Mutating a minibinder against a bacterial cyclase

An arginine sits in a loop of the target, a bacterial cyclase, with a proline beside it and the binder's aromatic rings gathered around. The binder is a 67-residue miniprotein with three helices. All structures and outcomes here are computed, and none comes from an experiment.

Target sequence: MPRIVITHAVQDVDRWLWGKTERPAGLPGATEVTDLVALDGSRHAAVMFDIDDLEAFKALLSSVPPEMAAQAESHGVIMPMTVYVEA

Starting binder: SKYMTKEEFEKEGEKLEKWLKENGYDVDEFKKLMKNAREAAEKLGMKNYAAAFVVVYYVYFILLLPQ

The predicted pose of the binder on its target:
């Protein structure tokens, strides 16, 4: 099962951490979900998880409407996301 | 391995929608994202909706909601 890491900058680390505490726990469809922040306190965050079908994930992520991706920027996420997959 | 039928995808989406309403959030953007993911999965001929749900959750609850 491939492990995925998605990284992106955030405008405010404290706001990012508050979002983590506000959302429903878990990530149905994935396992071993872990939220990470930059060790040095810089404005970078990551989420990692395991998913069965990497190609489906890539295709579906690419299908997200551009206006919603732009909306993430207005909500404190600095695009682009960098997506890593276990080698 | 995580497998999710279309029916389970919709049911999990309804649970999240209910959570949003109970916590005072407008559900319109969530519903649009669910619709987009459903249509994309159908167009791609997918039987396993797990990835579709992960994308919906990630975009909405991880990227969008933390404002």
């Amino acid at each position: 099962m491939p492990r995925i890491v998605i990284t992106h900058a955030v405008q405010d680390v404290d706001r990012w951490l508050w979002g983590k505490t506000e959302r429903p726990a878990g990530l149905p469809g994935a396992t071993e979900v872990t939220d990470l922040v930059a060790l040095d306190g810089s404005r970078h965050a990551a989420v990692m998880f395991d998913i069965d079908d990497l190609e489906a994930f890539k295709a579906l992520l690419s299908s997200v409407p551009p206006e919603m991706a732009a909306q993430a920027e207005s909500h404190g996420v600095i695009m682009p996301m960098t997506v890593y997959v276990e080698a | 391995s995580k497998y999710m039928t279309k029916e389970e995808f919709e049911k999990e989406g309804e649970k999240l929608e209910k959570w949003l309403k109970e916590n005072g959030y407008d559900v319109d953007e969530f519903k649009k994202l669910m619709k987009n993911a459903r249509e994309a999965a159908e167009k791609l001929g997918m039987k396993n909706y797990a990835a579709a749900f992960v994308v919906v959750y990630y975009v909405y609850f991880i990227l969008l909601l933390p404002q």

Each design mutates the parent, the best binder so far, and its mutations are carried forward only if it becomes the new parent.

What happens with N36E+Q67N?

Result: The design is predicted to bind more weakly. In the parent, N36 hydrogen-bonds to the backbone of target S63, and terminal Q67 rests against target R15 and H75. The mutant cannot be placed reliably, so contacts cannot say which mutation matters.

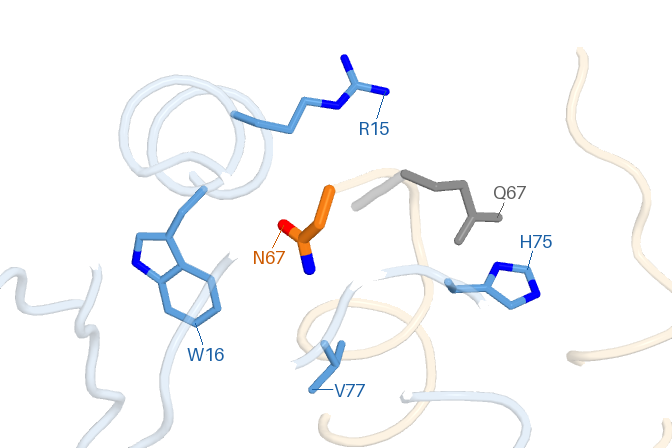
Q67N near target R15 and H75, with the old side chain gray, the new one orange and target residues blue. Throughout, dashed lines are the polar contacts of just the one model drawn; the text follows the consensus of the predictions, so the two can differ.

What does A37M do in helix 2?

Result: Predicted affinity is higher, and this becomes the parent. Alanine only grazes target L60, whereas methionine lies against L60, S63 and V64. The longer, flexible side chain probably covers hydrophobic surface that a methyl group cannot reach.

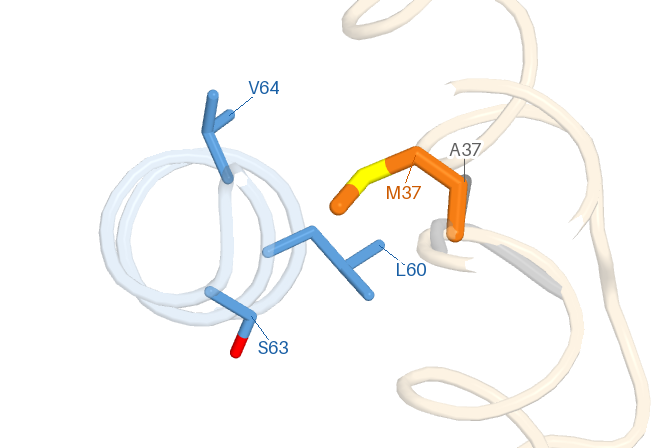
A37M beside target L60, S63 and V64.

How does Y57L fare in helix 3?

Result: It underperforms in silico. Tyrosine leans on target R23 and hydrogen-bonds to it and to the P24 backbone. Leucine touches only target G29, which suggests that it covers this loop less well than the ring does.

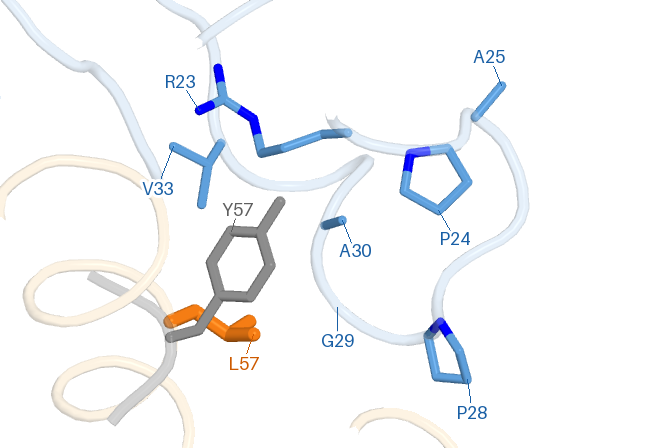
Y57L with target R23, P24 and G29.

And L16W, in helix 1?

Result: The mutation is computed to be unfavorable. Tryptophan keeps leucine's contact with target P24 and adds L27, but binder Y57 loses its hydrogen bond to the P24 backbone. The added bulk may disturb its neighbors.

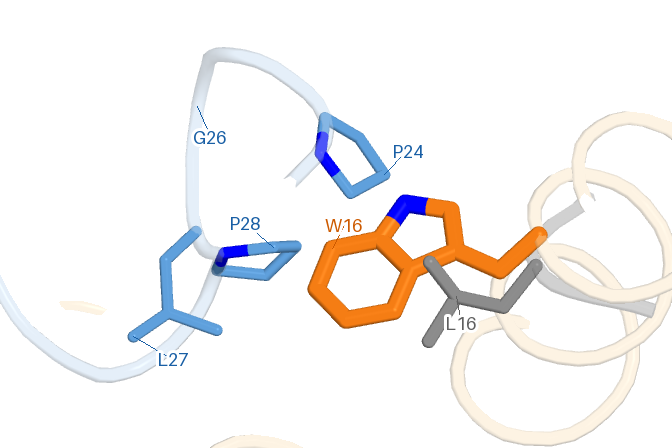
L16W with target P24 and L27.

What would you expect from L33T+A40L+A51F+Q67Y?

Result: Predicted affinity is far lower. The parent's L33 meets target M68, A40 skims L60 and S63, A51 meets A56, and Q67 meets H75 and V77. Enlarging both alanines could crowd the interface, but without a trustworthy model of the complex, that remains a guess.

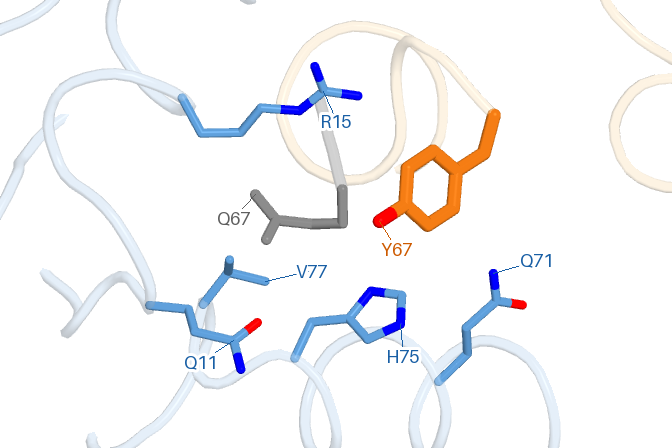
Q67Y laid onto the parent's pose, near target R15, H75 and V77.

Where does K2S+L16H+K32R+N36H lead?

Result: It outperforms the parent in silico and replaces it. K2 only brushed the target, while S2 hydrogen-bonds to the backbone of target G29 and, through its own backbone, to D52. The histidines preserve the earlier contacts with target P24, S63 and P65, and R32 gives up target M68. A small polar serine may seat the binder's N-terminus better, though its share is not isolated.

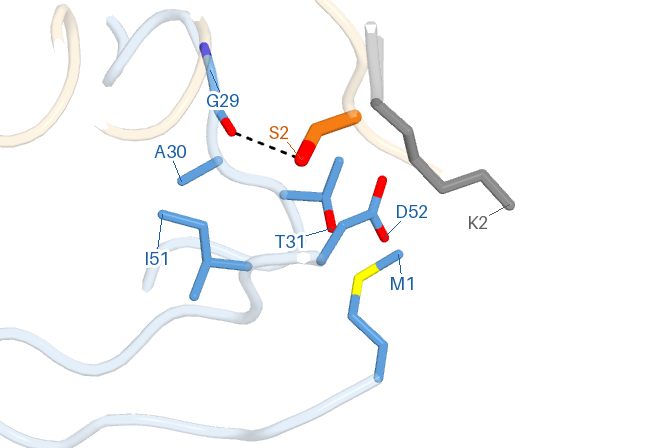
K2S with target G29 and D52.

What about W19Y+M37A?

Result: The pair is predicted to bind more weakly. Tyrosine stays on target R23 and P24, exchanging packing against E22 for a hydrogen bond to its backbone. Alanine surrenders methionine's packing against target L60 and V64. Undoing that earlier gain plausibly contributes.

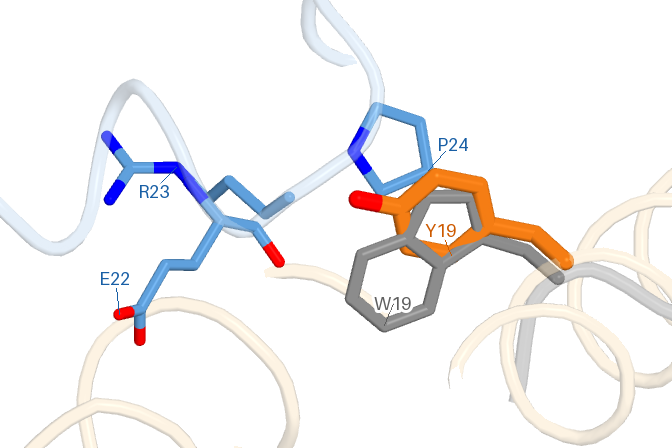
W19Y with target E22, R23 and P24.

How does Y57Q+L65N compare?

Result: It is computed to be strongly unfavorable. Y57 spans target R23, P24, L27 and P28 and hydrogen-bonds to the loop's backbone, but glutamine retains only L27. Binder position 65 hardly meets the target before or after, so losing the ring is the likelier cause.

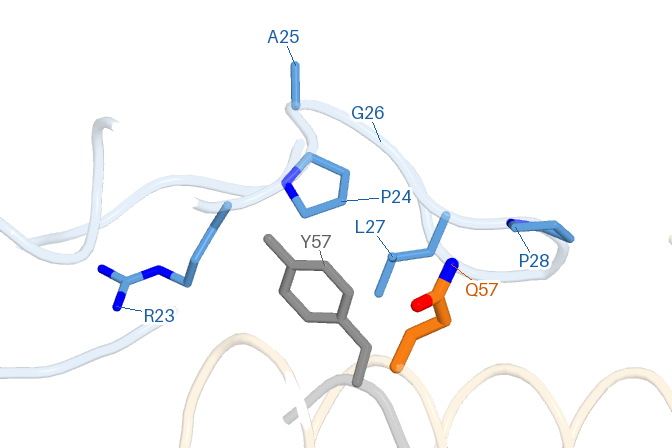
Y57Q along the target loop from R23 to P28.

What comes of S2K+A51V?

Result: Predicted affinity drops. Lysine loses serine's hydrogen bonds to target G29 and D52. Valine adds target I51 and L60 to alanine's A56 and F57, while binder M4 and L33 lose contacts. Touching more residues locally need not improve the whole fit.

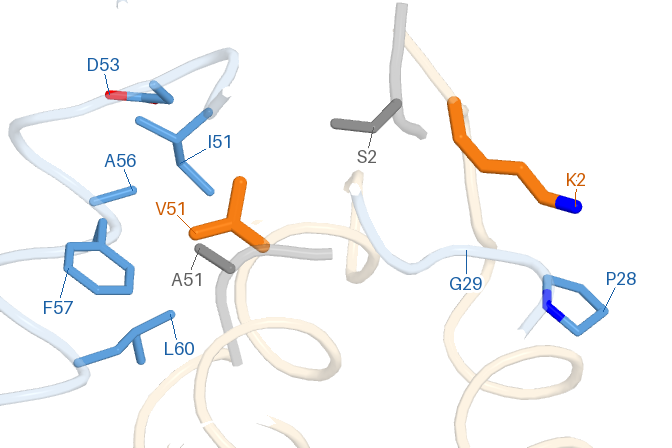
A51V and S2K with target G29, I51, A56, F57 and L60.

And S2K+I62T?

Result: This design underperforms by a wide margin in silico. Lysine again lacks the hydrogen bond to target G29, and binder position 62 switches from target R23 to W16. Smaller, polar threonine may cover the arginine's hydrocarbon stem poorly, although I62T is not tested alone.

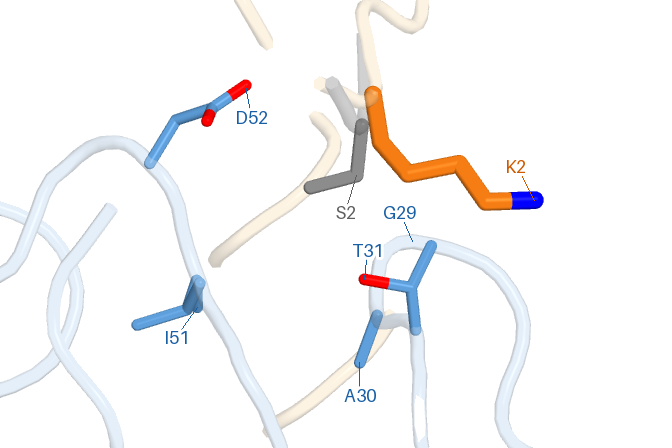
S2K with target G29 and D52.

What do A52I+V55I+F61L+Q67R do together?

Result: They are computed to be unfavorable. Binder I52 gains packing on target L60, I55 keeps valine's partners, and R67 reaches target W18. Against that, binder L61 lacks the phenylalanine's contact with target P24, and the tail's backbone hydrogen bond to target R15 disappears. No single cause can be picked out.

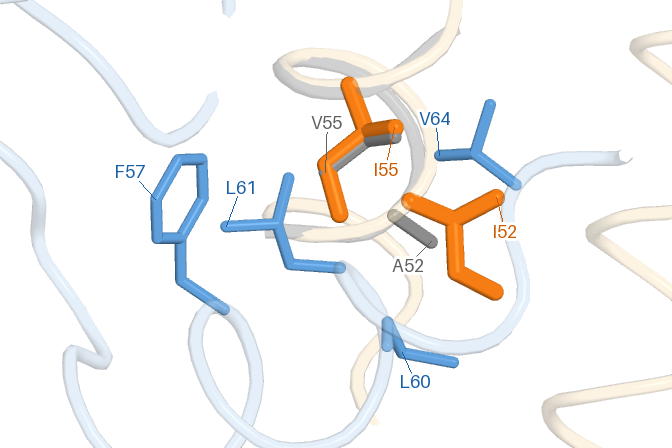
V55I and A52I with target F57, L60 and L61.

How about V55F alone?

Result: Binding is predicted to be weaker. The ring keeps target F57, L60 and L61 and adds V64. However, binder V54 loses target F57 and binder V59 loses target V64, so the ring seems to gain its place at its neighbors' expense.

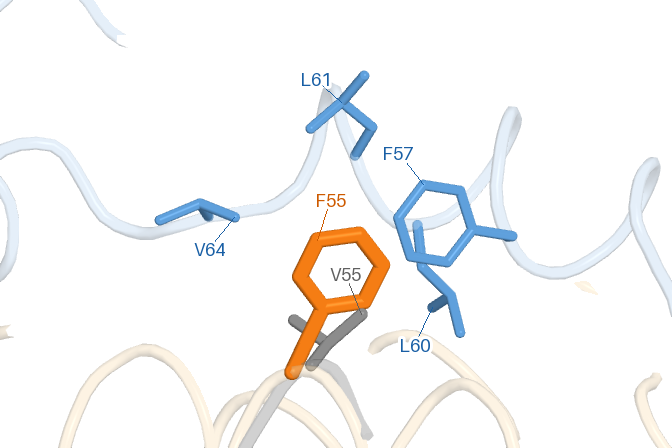
V55F with target F57, L60, L61 and V64.

What is your guess for M46I+Y57F?

Result: The design is predicted to bind more tightly and becomes the parent. Isoleucine keeps methionine's contacts with target A56 and L60. Phenylalanine lies across target P24, G26, L27 and P28 without tyrosine's hydrogen bonds. The hydroxyl therefore looks dispensable, though either mutation could supply the gain.

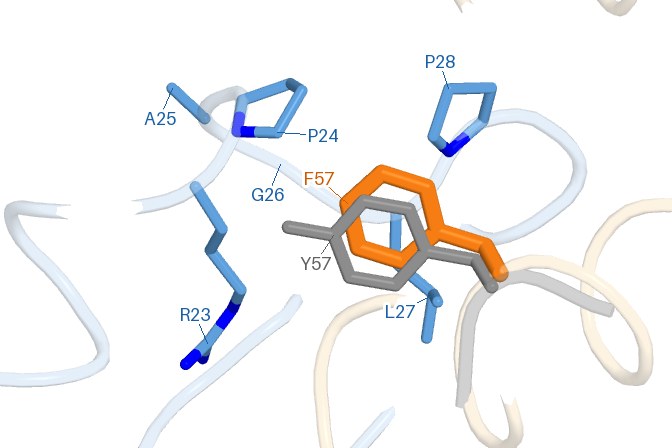
Y57F with target P24, G26, L27 and P28.

What does W19M do?

Result: Predicted affinity is much lower. Tryptophan covers target E22, R23 and P24, while methionine makes no lasting contact. A broad, rigid ring apparently suits this loop far better than a flexible chain.

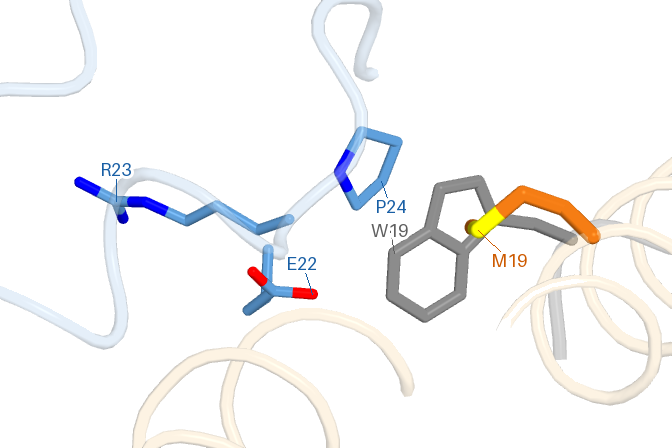
W19M with target E22, R23 and P24.

How does N23K+E29L+M37L+F57Y turn out?

Result: It underperforms in silico. Binder position 23 stays off the target, and L37 still meets target L60. L29 loses glutamate's packing on target M68 and hydrogen bond to Q71. Y57 regains target R23 and a bond to the P24 backbone but leaves G26 and P28. Either set of losses could matter.

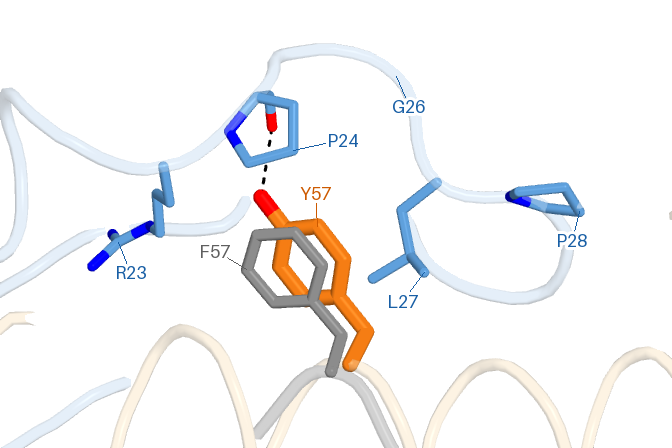
F57Y with target R23, P24, G26 and P28.

And N48I, in the loop before helix 3?

Result: It is computed to be highly unfavorable. Asparagine scarcely reaches target D52, and the mutant has no dependable placement, so contacts do not explain this. Asparagine often supports turns that branched isoleucine fits poorly, so the binder's own shape may suffer.

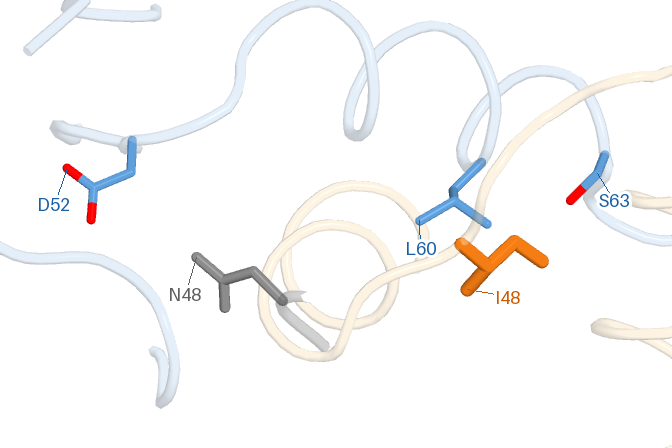
N48I laid onto the parent's pose, with target D52, L60 and S63.

What follows from E29Y+A52S+Y58R+L63I?

Result: Weaker binding is predicted. Y58 rests on target I6 and V47 and hydrogen-bonds to H8. Arginine instead forms a salt bridge with target D35 but lies near the like charge of R23. Binder Y29 spreads along a target helix, S52 stays marginal, and I63 trades target V77 and M81 for H75. The whole binder shifts, which obscures each mutation's role.

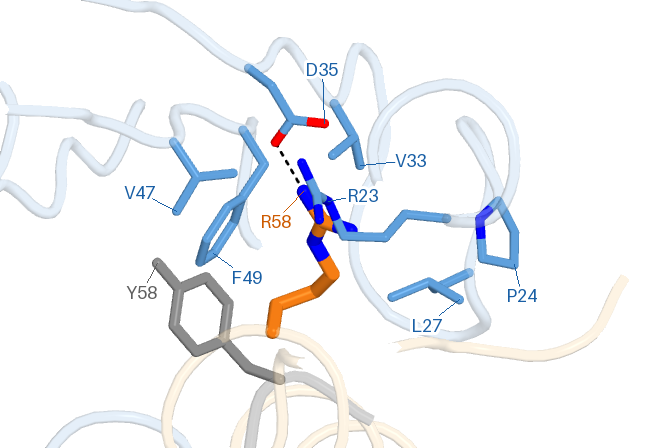
Y58R with target R23, D35 and V47.

Where does L33I+F57W land?

Result: It falls below the parent in predicted affinity. Isoleucine keeps target M68. Tryptophan leaves target P24, G26 and P28 for R23, V33 and F49, suggesting that the larger ring cannot lie where phenylalanine does.

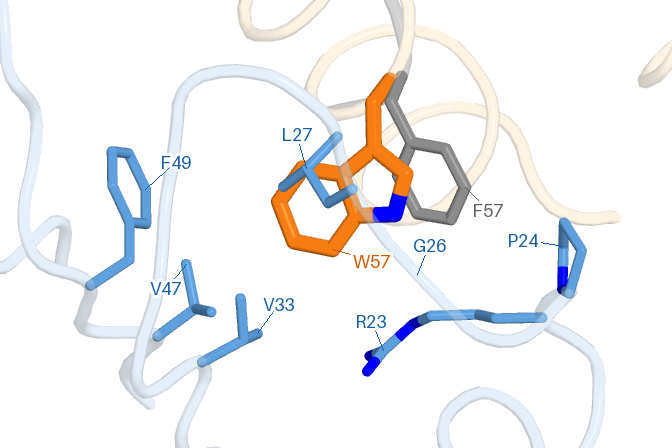
F57W with target R23, P24, V33 and F49.

What about S2K+W19Y?

Result: The pair underperforms in silico. Lysine keeps target G29 and D52 and adds T31. Tyrosine again swaps packing on target E22 for a bond to its backbone, and binder F57 loses target G26. These modest contact changes offer no clear explanation.

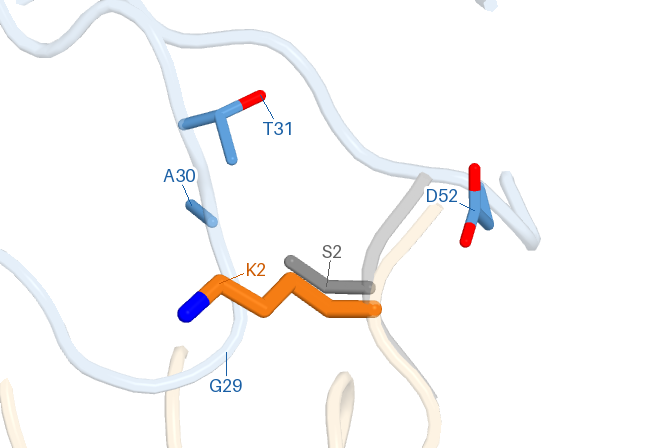
S2K with target G29, T31 and D52.

The best design overall is K2S+L16H+K32R+N36H+A37M+M46I+Y57F. It is predicted to bind far more tightly than the starting binder, with a confidently modelled interface.

Final binder: SSYMTKEEFEKEGEKHEKWLKENGYDVDEFKRLMKHMREAAEKLGIKNYAAAFVVVFYVYFILLLPQ

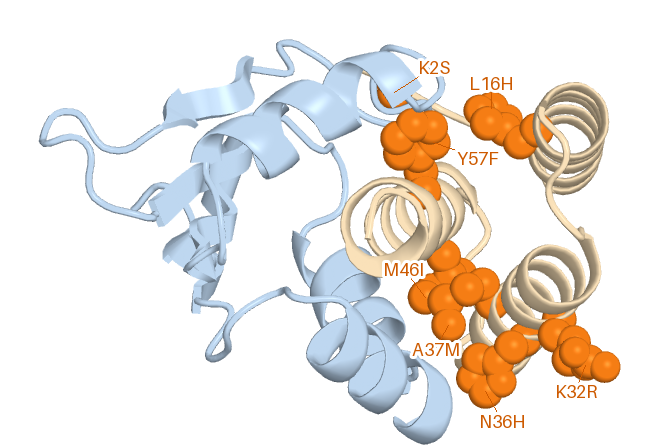
The final complex, with the target pale blue, the binder pale orange and side chains that differ from the start as orange spheres.

What, then, does this target want? The predictions favor a largely hydrophobic helix 3, with compact A51, V54 and V55 against the patch around target F57, and Y58 reaching target I6, H8 and V47. Along the target's E22 to P28 stretch they favor rings, namely tryptophan at binder position 19 and phenylalanine at 57 and 61, with nonpolar I62 alongside. Methionine at binder position 37 is preferred to alanine for reaching target L60.

At the edges, the favored design has binder S2, E29 and H36 hydrogen-bonding to target D52, Q71 and S63, respectively, though the evidence for these comes from combined mutations. The predictions argue against extra bulk at binder positions 16, 51 and 55, against removing the ring at 19 or 57, and against isoleucine in place of N48, even though that asparagine hardly meets the target.